Client: The target is a STAS domain-containing protein from Neiella: MKMNWQDSALVTELTKQGNRWLLAGAFDRFSLMSVWPQLKALPTGSDITLDLQKLGRVDSAGLAGLVQLRIKAEQQQVALNFENVPQQLCHMAHLFNVDVLLALPRQNTSEVENS

The starting design is an 83-residue minibinder: MSRRERFIRYLAIFRIASKVHESGRPGAEESVEELFEIADSFMDEEPGERFDEDYLRRYFERLAEQFGVDLSDLGLARFLRLN

Co-folded model of the target and the binder:
Amino acid sequence: MKMNWQDSALVTELTKQGNRWLLAGAFDRFSLMSVWPQLKALPTGSDITLDLQKLGRVDSAGLAGLVQLRIKAEQQQVALNFENVPQQLCHMAHLFNVDVLLALPRQNTSEVENS
Amino acid sequence: MSRRERFIRYLAIFRIASKVHESGRPGAEESVEELFEIADSFMDEEPGERFDEDYLRRYFERLAEQFGVDLSDLGLARFLRLN
């Protein structure tokens, strides 16, 4: 169920427009579980683009959620792509050597090399 | 313990927390917070001091039982071997 609030600092909002999904707001240990059931409900055999342009704060729980989503997508044969991945998230994924699992470009200094 | 191994342990706890949240039982929100605190502790541990696959498997089995989660549905054995 989607949140109706537009306060991007404290909640997670997931908007689905066909195969393009927008994840907005905080995606952290406090907020992610409210949308997790909707986020993980990947249509079998689909192509889903998860746009992270509006994502604000993300922590290790948020990274874990995205990695878990990627694993679930592979098990359900969903082509899951992340777009507009925030610099902070790329850095964390690289630090924990899970950027390959997320199918992100490999980066040593993500600000300069992210293109 | 590699950085990837620490993160895989975080994923195991994430799966437990997801099941607790979905249960809707009283106290689920506090339980999810507790689980993420435990998960964060794995990210802060020094390499090598707590690596023992049998210990970790039994630890997560006890943790899943404590929070009323069926370990077999989580696929945690495969997660512990992903590194």

How does it sit?

Consultant: All structures and binding effects here come from computer prediction, not laboratory measurement. The binder's first helix lays Phe7, Tyr10, Leu11 and Phe14 across a largely nonpolar helical surface around the target's Ala64. Its second helix runs past the target's Arg29 and Phe96. This design is our initial reference.

Client: Could you help me understand how Phe7 to Leu, Phe14 to Leu and Arg15 to Val affect recognition?

Consultant: Phe7 rests on the target's Leu63, Val67 and Phe96, Phe14 nestles among its Leu32, Met33 and Trp36, and Arg15 hydrogen-bonds to its Gln68. Predicted recognition suffers badly. No reliable pose emerges, perhaps because two large rings and a hydrogen bond go at once.

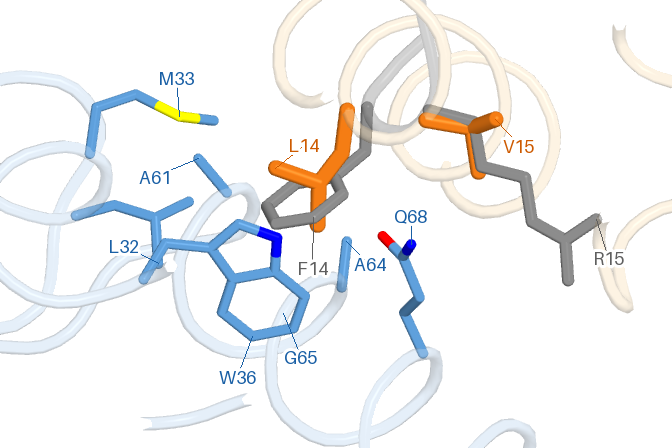
Phe14 to Leu and Arg15 to Val near the target's Trp36 and Gln68, with old side chains gray, new ones orange and target residues blue. Only one of the repeated predictions is pictured each time, with dashes for its possible hydrogen bonds; the text counts only contacts that most of the models share.

Client: Suppose someone swaps in Ser18 to Tyr and His21 to Asn. Is that an upgrade?

Consultant: Both touch the target's Met33; Ser18 hydrogen-bonds to its Trp36, and His21 to the Met33 backbone. The prediction is a steep downgrade, with no dependable placement. Tyrosine may be too bulky for serine's spot.

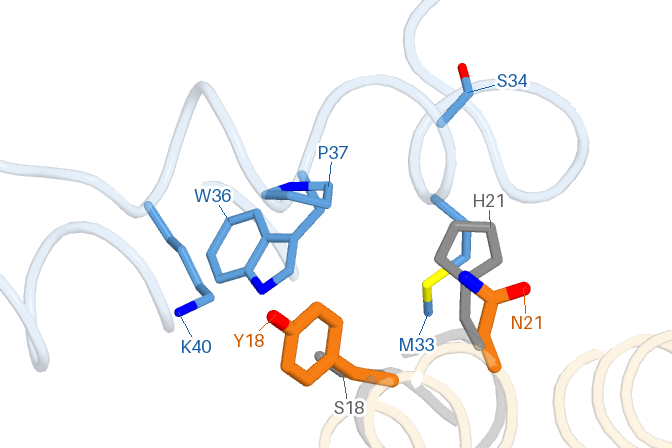
Ser18 to Tyr and His21 to Asn beside the target's Met33 and Trp36.

Client: Is Leu11 to Ile with Phe14 to Leu worth pursuing?

Consultant: Leu11 covers the target's Ala64 and Val67, next to Phe14's site. No, predicted binding is far worse. Ile11 keeps those contacts, but Leu14 misses the target's Trp36 and Gly65, and Arg15's hydrogen bond disappears. Leucine probably underfills the space.

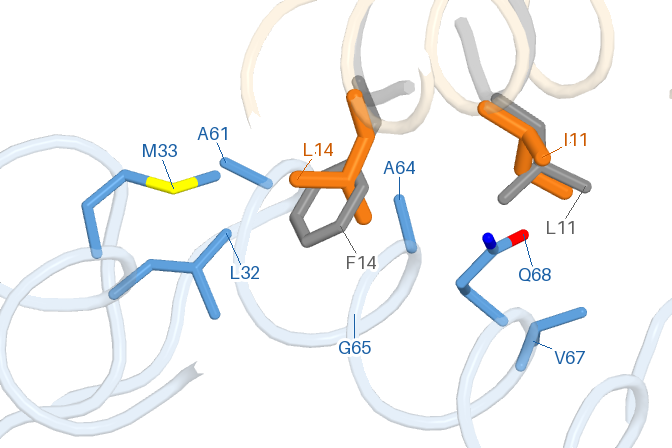
Phe14 to Leu and Leu11 to Ile around the target's Ala64 and Val67.

Client: Which way does affinity move with Phe7 to Lys, Phe14 to Leu and Ala17 to Leu?

Consultant: Both rings lie against the target's Ala64, while Ala17 only grazes its Met33. Predicted affinity falls sharply, and the pose is uncertain. Lysine's charge probably suits Phe7's greasy surroundings poorly.

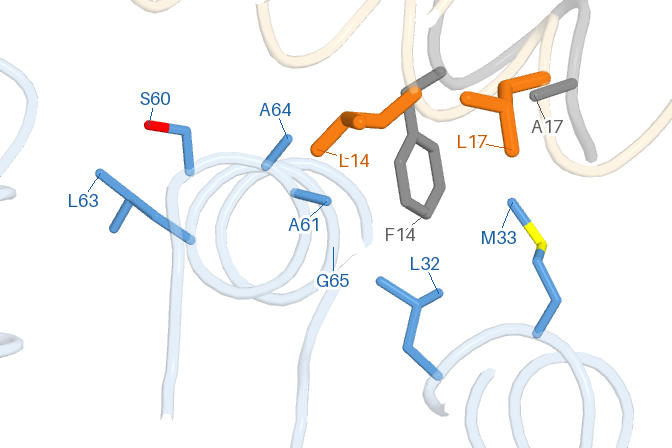
Phe14 to Leu and Ala17 to Leu, overlaid on the earlier design's pose, near the target's Met33 and Ala64.

Client: What happens to recognition with Phe7 to Leu, Tyr10 to Arg and Phe14 to Tyr?

Consultant: Tyr10, between the phenylalanines, covers the target's Ser60, Ala61 and Ala64 and hydrogen-bonds to the Ala61 backbone. Modelled recognition deteriorates greatly. With no trustworthy pose and the whole aromatic row altered, blame is hard to assign.

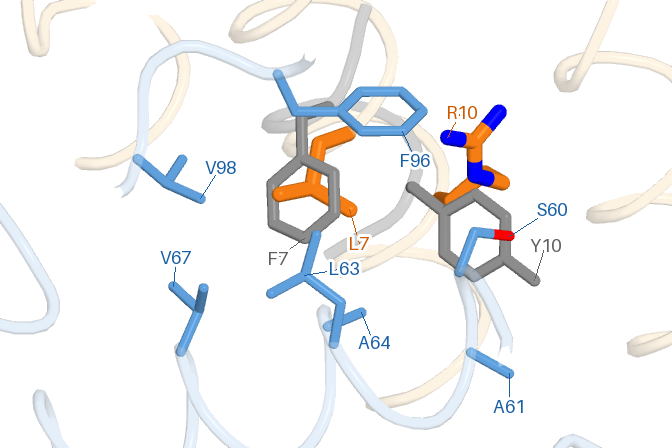
Phe7 to Leu and Tyr10 to Arg near the target's Ala61, Ala64 and Phe96.

Client: Would Phe14 to Lys, Glu33 to Asp and Phe79 to Tyr be an upgrade?

Consultant: Beyond Phe14's site, Glu33 brushes the target's Phe30, and Phe79, in a loop, touches its Ile71. No, a predicted downgrade. Tyr79 keeps its contact and Asp33 grazes the target's Arg29. Lys14 hydrogen-bonds to the target's Gln68 but leaves its Met33 and Trp36, while Arg15 and Ser18 lose their hydrogen bonds. The new bond apparently cannot replace the ring's packing.

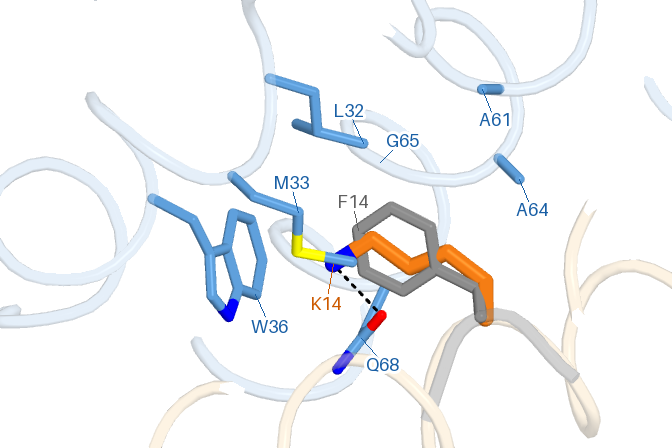
Phe14 to Lys among the target's Leu32, Trp36 and Gln68.

Client: Is a design with Leu11 to Ala, Phe36 to Tyr and Asp40 to Glu worth pursuing?

Consultant: Leu11 meets the target's Val67; on the second helix, Phe36 contacts the target's Arg29, Met33 and Ala61, and Asp40 forms a salt bridge with that arginine. No, expected binding is much worse, without a convincing pose. Alanine may leave a cavity mid-interface.

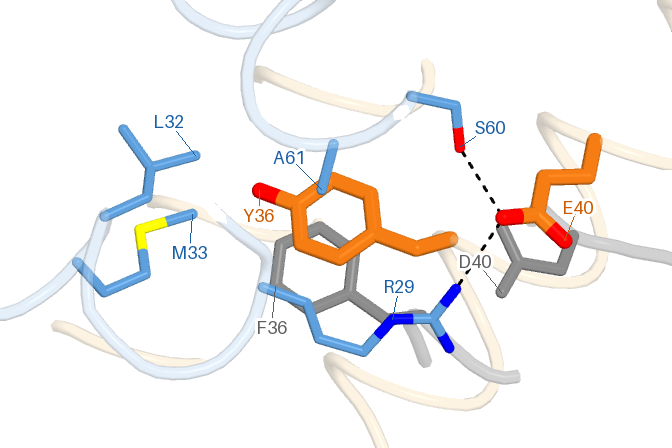
Phe36 to Tyr and Asp40 to Glu near the target's Arg29 and Met33.

Client: Where does affinity go with Phe14 to Tyr and Ala17 to Leu?

Consultant: Phe14 fits against the target's Leu32 and Gly65, and Ala17 hardly reaches its Met33. Steeply downward, in the prediction, with no settled pose. An added hydroxyl may not fit there, though the leucine could also contribute.

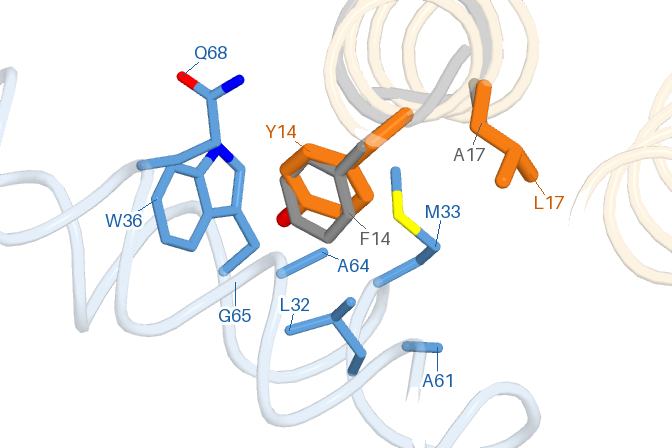
Phe14 to Tyr and Ala17 to Leu beside the target's Leu32, Met33 and Gly65.

Client: How do Ile8 to Glu and Glu37 to Asp affect recognition?

Consultant: Ile8 has no lasting target contact, and Glu37 just brushes the target's Arg29. Predicted recognition improves. Asp37 forms a salt bridge with that arginine, a plausible cause, although Glu8, still off the interface, might help by making the surface more polar. Both substitutions enter the reference, where Glu33's backbone also hydrogen-bonds to the target's Arg29.

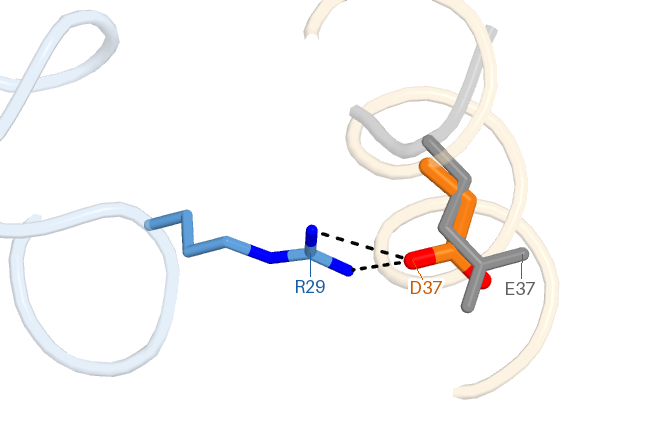
Glu37 to Asp beside the target's Arg29.

Client: Suppose we take Phe36 to Tyr, Met43 to Phe and Leu71 to Pro. An upgrade?

Consultant: Phe36 touches the target's Met33, Met43 its Phe96, and Leu71, in a loop, nothing consistently. No, a computed downgrade. Phe43 keeps its partner, Pro71 stays clear, and Arg3 gains a hydrogen bond to the target's Leu95 backbone. But Tyr36 loses the target's Met33, which may be the cost.

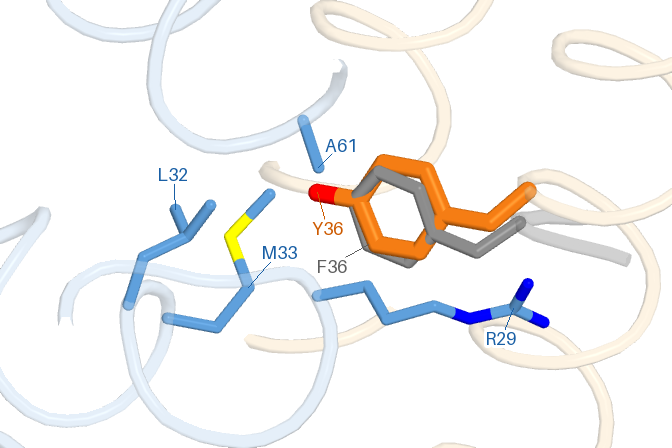
Phe36 to Tyr near the target's Arg29, Met33 and Ala61.

Client: Are Leu11 to Ile and Phe14 to Leu worth pursuing alongside Asp37 to Glu?

Consultant: The first two flank the target's Ala64, and Asp37 pairs with its Arg29. No, modelled binding is far worse. Ile11 and Glu37 keep their partners, but Glu33's backbone bond goes and Leu14 loses the target's Met33, Trp36 and Gly65, again suggesting underfilling.

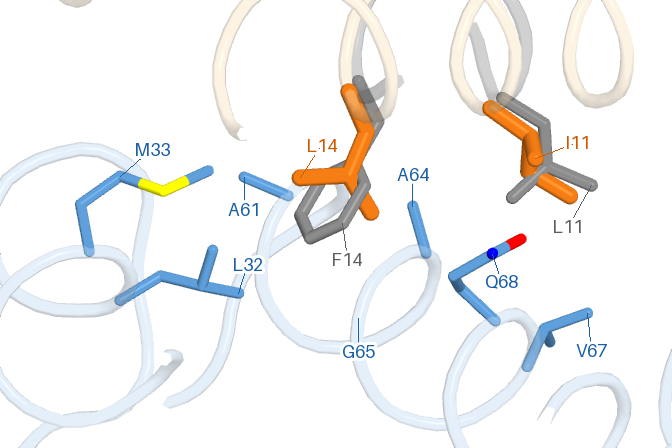
Phe14 to Leu and Leu11 to Ile near the target's Met33, Ala64 and Gly65.

Client: Which direction does affinity take with Val32 to Met and Glu33 to Trp?

Consultant: Val32 skims the target's Met33, and Glu33 has that backbone bond to its Arg29. Downward, by prediction. Met32 now leans on the target's Met33, Trp33 meets its Phe30, and Arg3 bonds to its Leu95 backbone. However, the hydrogen bonds from positions 21 and 33 vanish, and the extra packing seemingly cannot compensate.

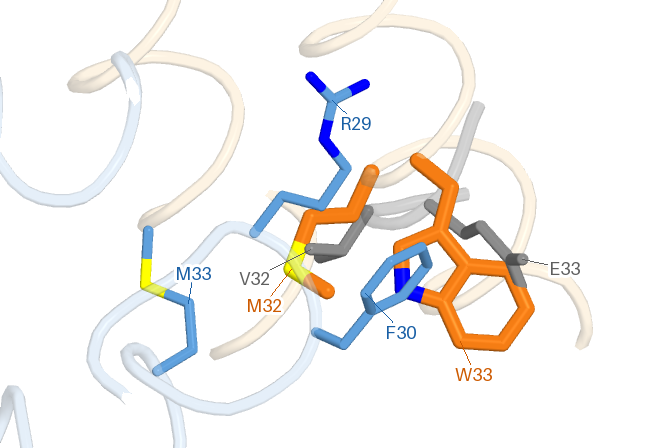
Glu33 to Trp and Val32 to Met by the target's Arg29, Phe30 and Met33.

Client: Help me understand recognition with Arg4 to Val, Ala17 to Leu and Asp37 to Glu.

Consultant: Arg4 hydrogen-bonds to the backbone of the target's Asn97, Ala17 grazes its Met33, and Asp37 bridges to its Arg29. Predicted recognition suffers. Val4 touches the target's Phe96 and Asn97 without that bond. Leu17 reaches the target's Met33, possibly crowding out Ser18's contact and His21's hydrogen bond there. Glu37 keeps the salt bridge, so that pairing doesn't require aspartate.

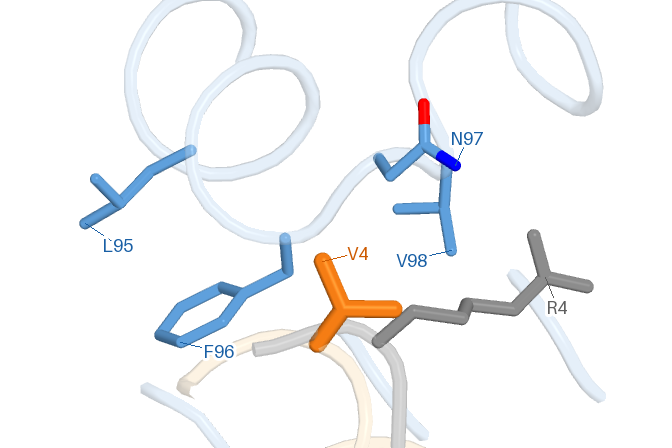
Arg4 to Val near the target's Phe96 and Asn97.

Client: Would swapping Phe14 to Ala and Ser18 to Lys upgrade binding?

Consultant: Both contact the target's Met33 and Trp36. No, it's a severe predicted downgrade, with no credible pose. Alanine presumably empties the ring's space, while lysine cannot mimic serine's short hydroxyl.

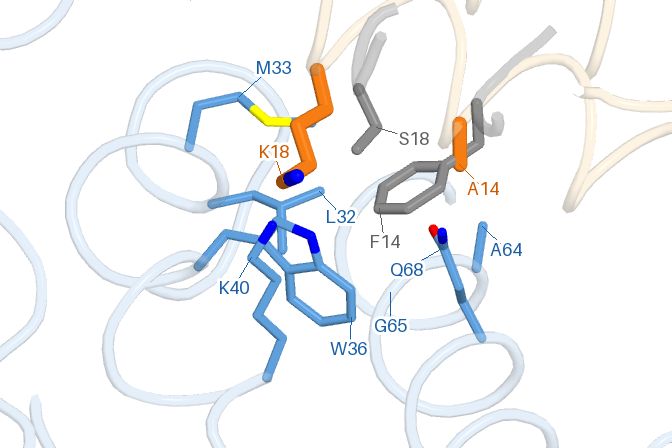
Phe14 to Ala and Ser18 to Lys around the target's Met33 and Trp36.

Client: Does Tyr10 to Ile, with Asp37 to Glu and Asp54 to Glu, merit pursuing?

Consultant: Tyr10 covers the target's Ser60 and Ala61, Asp37 pairs with its Arg29, and Asp54, on the third helix, has no steady contact. No, expected binding is far worse. Ile10 only skims the target's Ala64, Glu37 scarcely reaches its Arg29, and Glu54 stays away. Asp40 and Met43 now meet the target's Ser60, suggesting a shift into space the tyrosine filled.

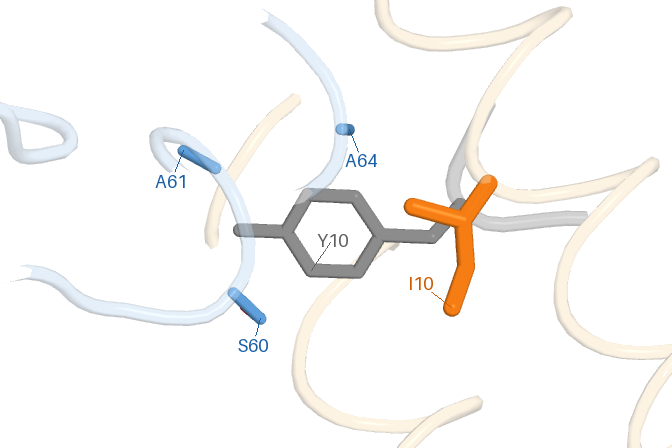
Tyr10 to Ile over the target's Ser60, Ala61 and Ala64.

Client: How does affinity move with Phe14 to Leu, Arg15 to Lys and Phe36 to Asn?

Consultant: Both rings contact the target's Met33, and Arg15 bonds to its Gln68. Computed affinity drops greatly, leaving the pose unresolved. Removing both rings probably strips too much cover from that methionine.

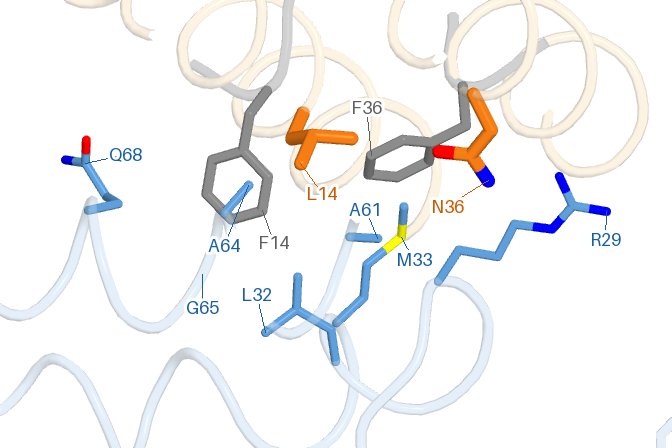
Phe14 to Leu and Phe36 to Asn around the target's Leu32, Met33 and Ala61.

Client: What do Phe7 to Leu and Tyr10 to Leu do to recognition?

Consultant: Phe7 spans the target's Leu63 through Val98 contacts, and Tyr10 bonds to its Ala61 backbone. Predicted recognition suffers heavily. Leu7 retains only the target's Val98, and Leu10 touches its Ala64 and Phe96 without a hydrogen bond. Polar contacts rearrange elsewhere. Nonpolar character alone seems insufficient without the rings' breadth.

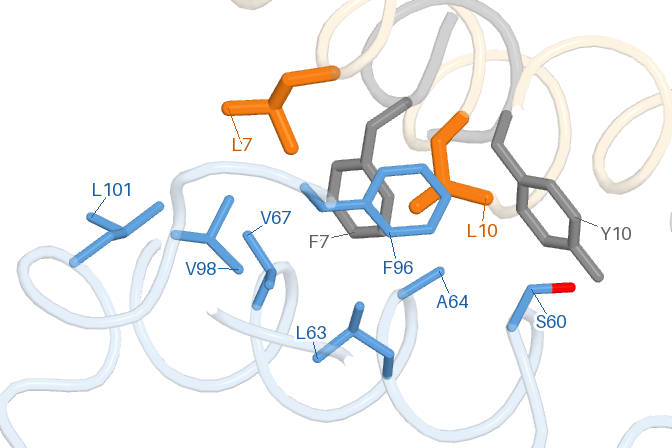
Phe7 to Leu and Tyr10 to Leu near the target's Ala64, Phe96 and Val98.

Client: Suppose we introduce Ile16 to Val, Glu33 to Asp and Met43 to Val. Is that an upgrade?

Consultant: Ile16 has no steady target contact, Glu33's backbone bonds to the target's Arg29, and Met43 touches its Phe96. Yes, a predicted upgrade, and all three join the reference. Val16 stays clear, Val43 keeps its contact, and Asp33 adds a salt bridge to that arginine. The bridge may explain the gain, but Asp33 made none in the earlier Lys14 design, so context seems to matter.

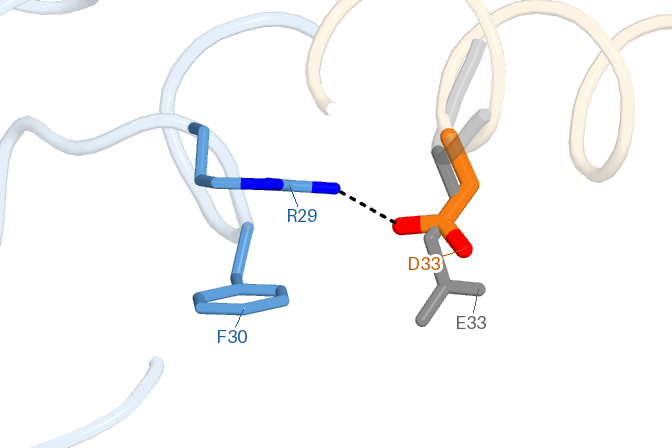
Glu33 to Asp beside the target's Arg29 and Phe30.

Client: Is Arg3 to Ile with Phe14 to Met worth pursuing?

Consultant: Arg3 lies on the target's Leu95 and Phe96, and Phe14 reaches from its Leu32 across to its Gln68. No, modelled binding is worse. Ile3 loses the target's Leu95, while Met14 keeps all the ring's partners. Methionine's flexibility could cost something, but the contacts don't settle which substitution matters.

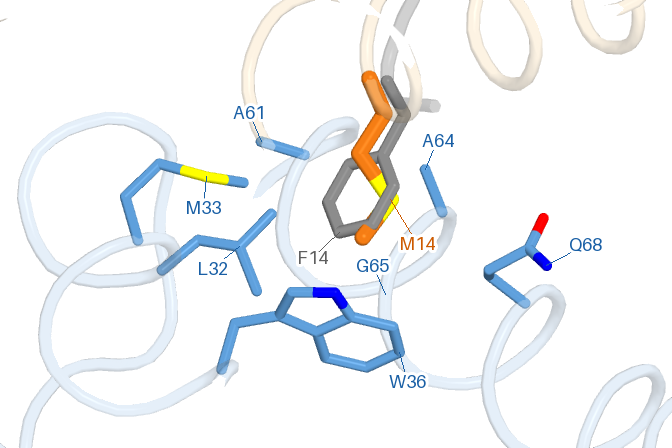
Phe14 to Met among the target's Met33, Trp36 and Gln68.

Client: Which design is best overall?

Consultant: The one carrying Ile8 to Glu, Ile16 to Val, Glu33 to Asp, Glu37 to Asp and Met43 to Val. It has a confidently modelled interface and is predicted to bind far better than the start: MSRRERFERYLAIFRVASKVHESGRPGAEESVDELFDIADSFVDEEPGERFDEDYLRRYFERLAEQFGVDLSDLGLARFLRLN

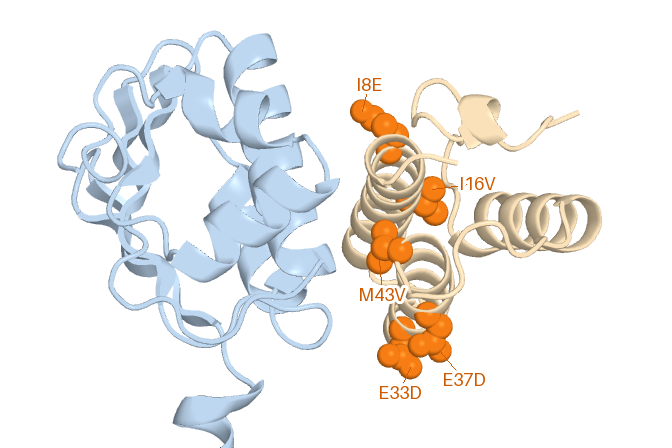
The final complex, with the target pale blue, the binder pale orange and side chains differing from the start as orange spheres.

Client: So what does this target want from a binder?

Consultant: The predictions favor broad aromatic side chains over the target's Ala64 surface: Phe7, Tyr10 and Phe14, supported by Leu11 and Phe36. They favor keeping the binder's Arg4, Arg15, Ser18 and His21 as hydrogen-bonding partners, and gathering aspartates at 33, 37 and 40 around the target's Arg29. A small nonpolar residue suffices at 43.

Substitutions always come in groups here, so individual credit is inferred. Still, the predictions argue against shrinking or charging the aromatic row, adding hydroxyls at 14 or 36, enlarging 17 or 18, or trading hydrogen bonds for extra bulk.